Researcher: Which surface of this Clostridium phage tail protein does the minibinder cover?

Target: MASDVITDKAKEKMVKARAGDITFPKITHMVFGDGAIEEDGKPIAPFSSDNSLKNELIKKAIDGHTYPSINICRYSCTLTKEDLVDKNINEIGLVDAEGDLICIKTFGNKYKDSDMEMIFEIDDEF

Starting binder: HRRYRYRFEPPRPLSERVRRQVEERVEEILERYGIDDDDDVDVRVRVLDEDDADELDDVLILEVEDENGNVRRLAFKITIIRRFTRR

Modeller: Mainly the edge running from target E117 to E125, which pairs with the binder's fourth strand through backbone hydrogen bonds. The binder's helix and the following loop cover the area around target K110 and M116. All structures and outcomes here are computed predictions, not measurements.

Researcher: What does R to Q at position 82 do?

Modeller: It is predicted to improve binding greatly. R82 sits beside target K110, like charge against like. Glutamine keeps the backbone bonds to target I119 and E121 and the contact with F120, so relief of repulsion is the likely cause. This becomes the reference, the best design so far, which each round modifies and is compared against.

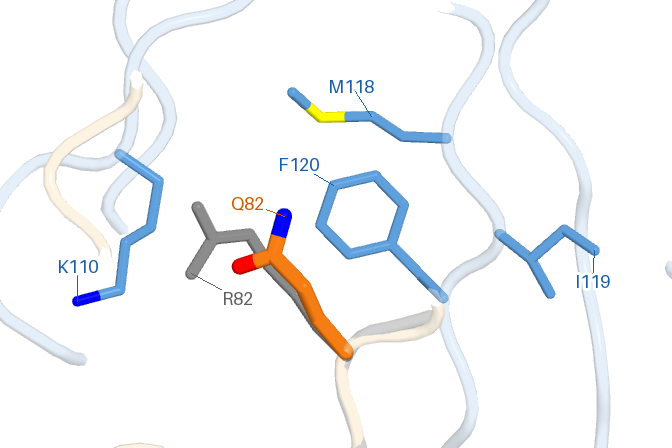
R to Q at position 82, old side chain gray and new orange, with target K110, I119 and F120 in blue. Dashes in these pictures mark polar contacts in a single prediction; only those that persist from model to model count as bonds in the text.

Researcher: And L to V at position 60?

Modeller: Predicted binding is essentially unchanged, and the reference stands. Neither side chain, on the third strand, holds a lasting contact with the target.

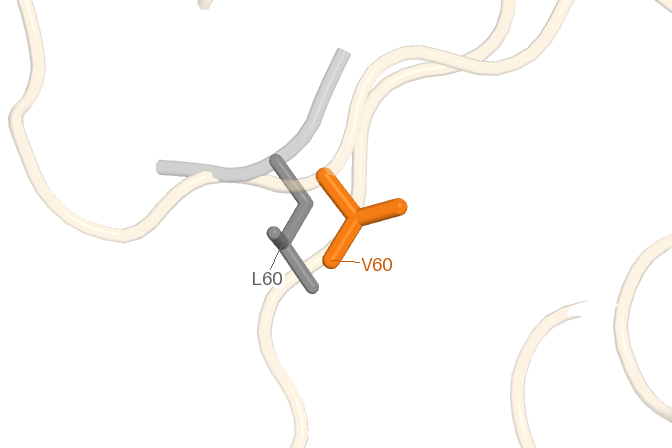
L to V at position 60, with no target residue near enough to draw.

Researcher: What about F to I at position 84?

Modeller: A large predicted loss. Reaching from the fourth strand, the ring rests against target I92, K105, F107 and F120. Isoleucine touches only K105 and I122 and loses the backbone bond to target E121, suggesting it cannot fill this largely hydrophobic site.

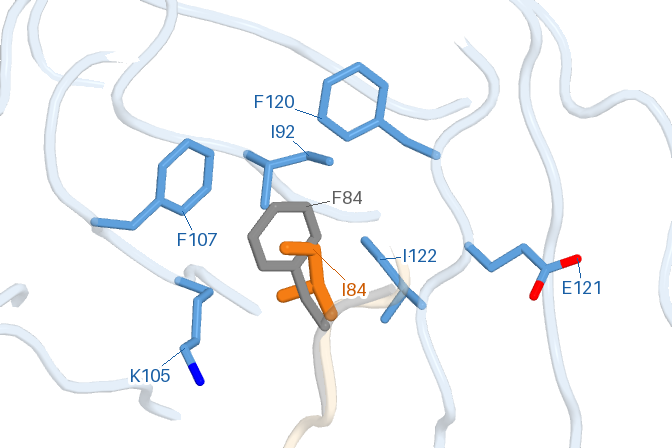
F to I at position 84, with target I92, K105, F107 and F120.

Researcher: R to N at position 87, the binder's tail?

Modeller: The predicted effect is negative. Asparagine retains a backbone hydrogen bond to target D4 but gives up the packing and salt bridge with target E125, which probably favors a long, positive neighbor.

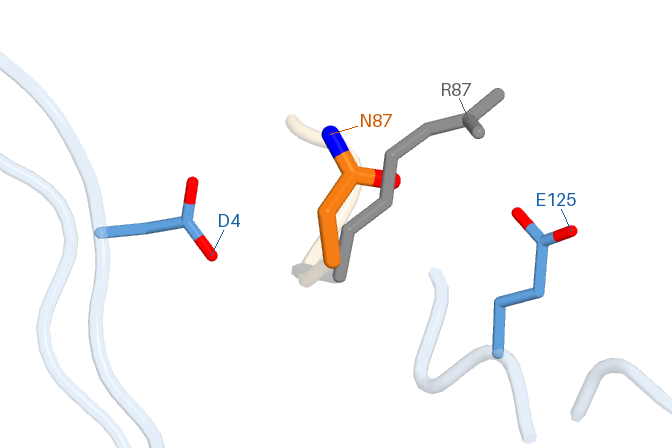
R to N at position 87, with target D4 and E125.

Researcher: How does I to M at position 81 fare?

Modeller: By the model, it is much less likely to bind. Isoleucine lies across target I119 and E121, whereas methionine meets only I119, and the binder's end loses contacts with target E125. A beta-branched side chain may hold the strand in shape better.

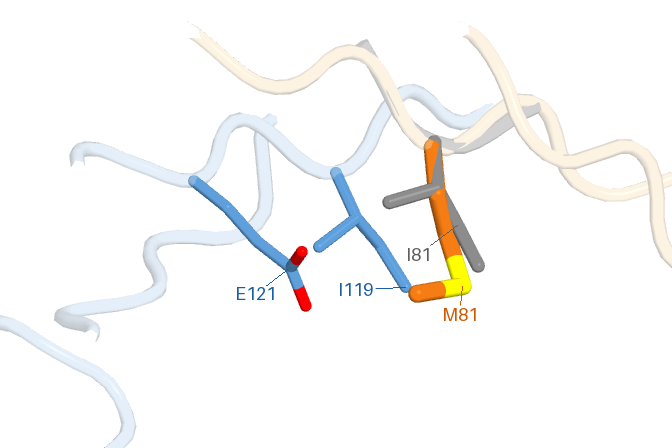
I to M at position 81, with target I119 and E121.

Researcher: In the helix, R to V at position 32?

Modeller: The predicted effect is neutral, so arginine stays. It only grazes target Y111, D113 and D115 in the reference, and valine still brushes Y111, so there seems little to lose.

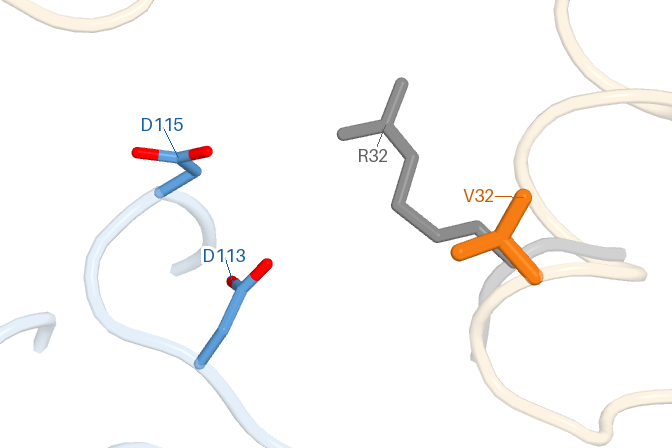
R to V at position 32, with target D113 and D115.

Researcher: What of D to N at position 57 with D to W at position 58?

Modeller: Together they are predicted to impair binding severely. In this loop, binder D57 skims target K81 and D58 forms a salt bridge with it. The variant cannot be placed reliably, so lost charge and added bulk are only possible causes, and neither substitution can be singled out.

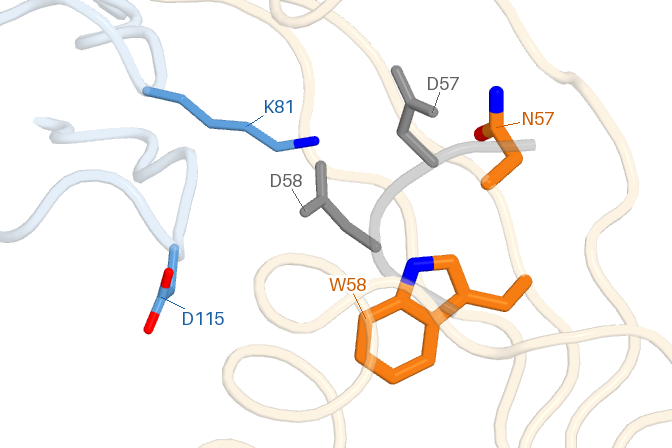
D to N at position 57 and D to W at position 58, laid onto the earlier pose, with target K81 and D115.

Researcher: Q to E at position 82 with F to K at position 84?

Modeller: The predicted effect is strongly negative. Both original residues touch target F120, but the variant's pose is too uncertain to assign contacts. Placing charges against that hydrophobic surface may be costly, though their separate effects are unknown.

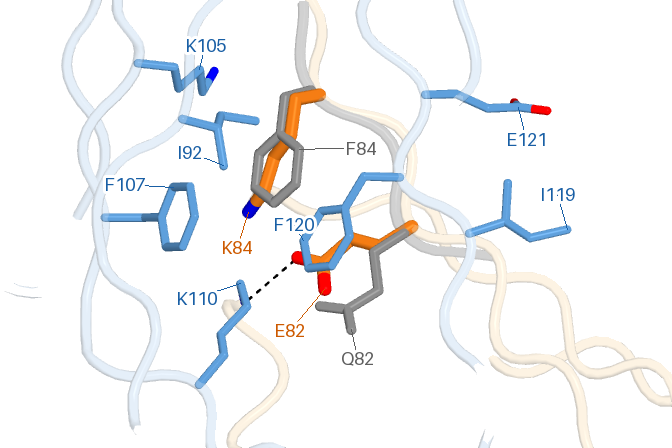
Q to E at position 82 and F to K at position 84, with target K105, F107, K110 and F120.

Researcher: And R to K at position 32?

Modeller: The design is about as likely to bind, by the model. Lysine turns glancing contacts into salt bridges with target D113 and D115, perhaps too exposed to water to add much. The reference stays.

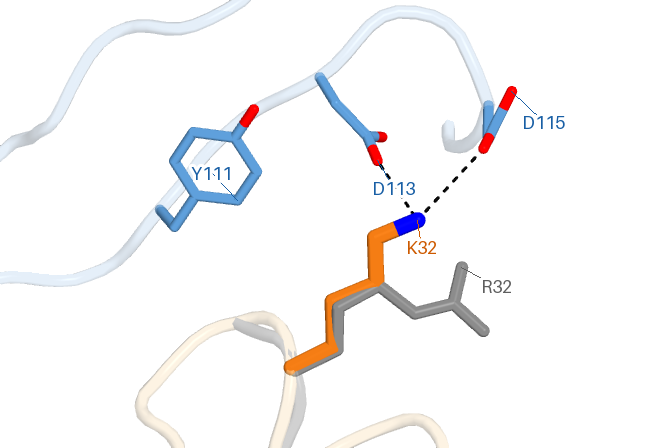
R to K at position 32, with target Y111, D113 and D115.

Researcher: F to Y at position 8?

Modeller: No real change is predicted, and it is not kept. Neither ring, on the first strand, makes steady contact with the target.

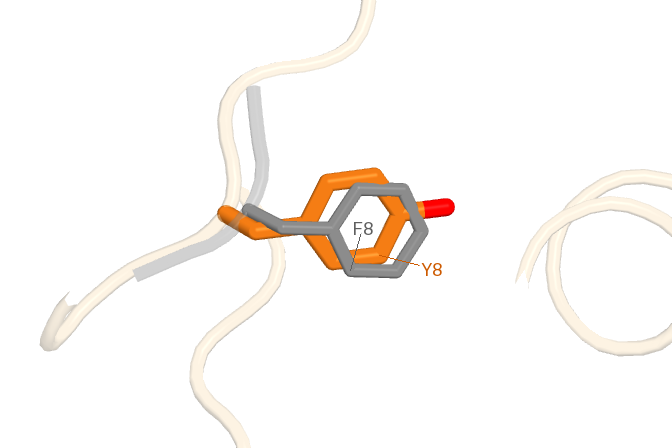
F to Y at position 8, with no target residue within drawing range.

Researcher: What about V to P at position 59 with L to V at position 60?

Modeller: A predicted gain, and the pair enters the reference. Neither position had a steady contact before. Now P59 makes a backbone hydrogen bond to target K81, and V60 nestles against target K81 and D115. Binder R25 and D36 gain salt bridges to target D115 and K110 respectively, while binder Y33 shifts its packing from target Y111 and D113 to K110. Since V60 alone was neutral, proline may reshape the loop, by itself or with valine's help.

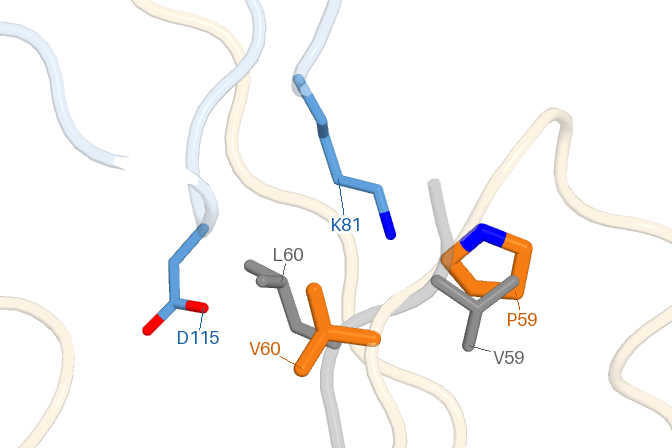
V to P at position 59 and L to V at position 60, the old binder laid onto the new pose, with target K81 and D115.

Researcher: I to R at position 80 with T to K at position 85?

Modeller: This round brings a large predicted loss. I80 leans on target M116, while arginine moves to M118 and the like-charged K110. T85 lies against target D123 and E125, while lysine only brushes D4, K105 and D123. Repulsion or lost packing could be responsible; the substitutions are not separated.

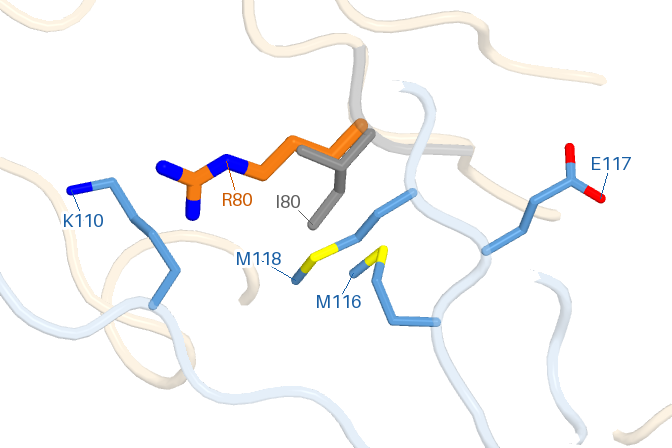
I to R at position 80, with target K110, M116 and M118.

Researcher: How about F to P at position 84?

Modeller: It is predicted to impair binding sharply. Proline still touches target F107 and F120 and makes a backbone bond to K105, but loses I92 and the pairing with target E121 and D123. Lacking an amide hydrogen, it probably disrupts the strand.

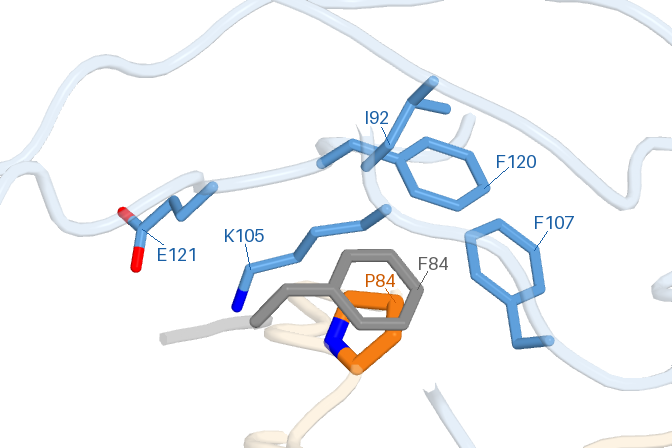
F to P at position 84, with target I92, K105, F107 and F120.

Researcher: R to S at position 83?

Modeller: The model makes this far less likely to bind. Arginine stretches over target R74, E121 and D123 and forms a salt bridge with E121; serine offers just a hydrogen bond to E121. That coverage and attraction apparently outweigh the like charge of R74.

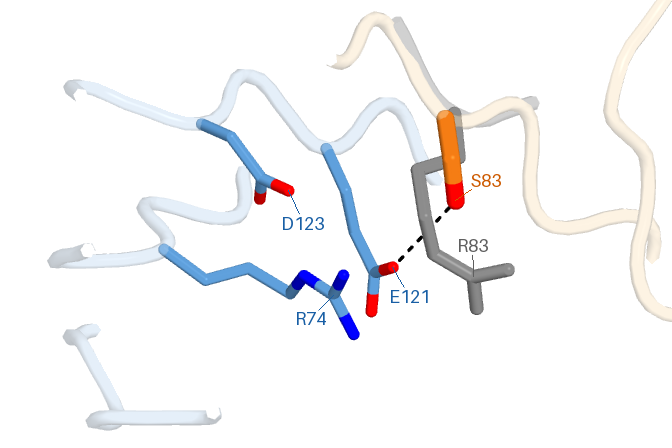
R to S at position 83, with target R74, E121 and D123.

Researcher: And F to L at position 84?

Modeller: The predicted loss is large. Leucine leaves the ring's site for target D4, C103 and I122, and the backbone bond to target E121 disappears. Hydrophobicity alone seems insufficient.

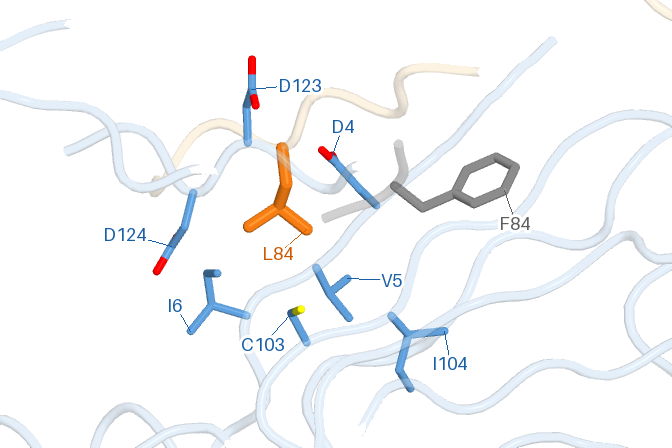
F to L at position 84, the old binder laid onto the new pose, with target D4, C103 and D123.

Researcher: What does F to W at position 84 do?

Modeller: Predicted binding holds level, so phenylalanine stays. Tryptophan keeps target I92 and K105 and the pairing with E121 and D123, trading F107 and F120 for D4, C103, I104 and I122. A broad aromatic ring appears to be what fills the site while keeping the strands paired.

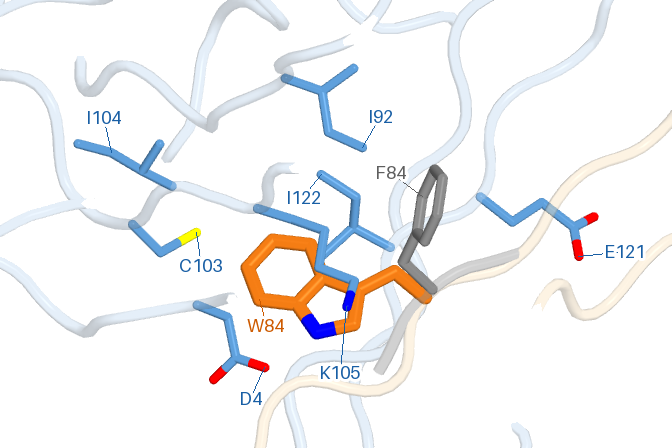
F to W at position 84, with target I92, C103, K105 and I122.

Researcher: I to V at position 29 with Y to I at position 33?

Modeller: The predicted effect of this helix pair is negative. V29 settles against target D115 and M116, which I29 only skims. I33 keeps tyrosine's contacts with target K110, Y111 and M116 but loses M118. That lost reach may matter, though neither substitution is tested alone.

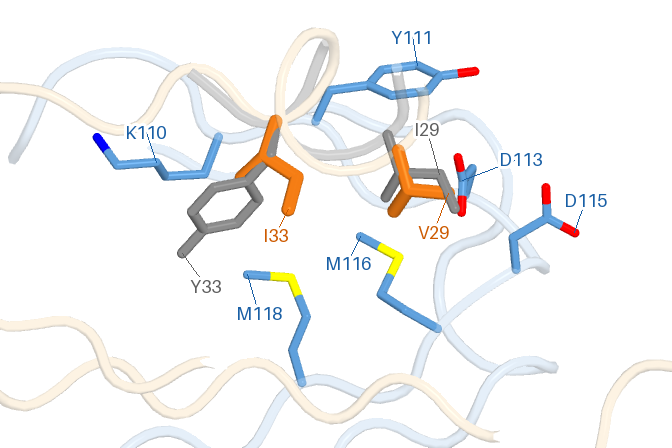
I to V at position 29 and Y to I at position 33, with target K110, D115, M116 and M118.

Researcher: Which design is best overall?

Modeller: The one carrying Q82, P59 and V60, which is predicted to bind far better than the start, with a confidently modelled interface.

Final binder: HRRYRYRFEPPRPLSERVRRQVEERVEEILERYGIDDDDDVDVRVRVLDEDDADELDDPVILEVEDENGNVRRLAFKITIIQRFTRR

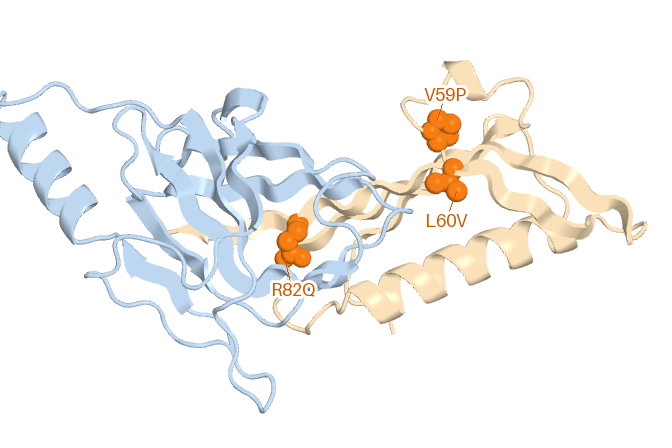
The final complex, target pale blue and binder pale orange, with side chains that differ from the start as orange spheres.

Researcher: So what does this target want from a binder?

Modeller: The predictions favor a strand paired along target E117 to E125. On that binder strand, they favor branched isoleucine at 81, neutral glutamine at 82, arginine at 83 facing target E121, and an aromatic ring at 84, followed by arginine at 87 near target E125. The binder's P59 and V60 together suit target K81 and D115. Evidence for keeping binder Y33, D58, I80 and T85 is weaker, coming only from paired substitutions, while positions 8 and 32 tolerate the changes tried.

They disfavor positive charge beside target K110, proline or aliphatic side chains at binder position 84, and short neutral replacements for the arginines that meet the target strand's glutamates.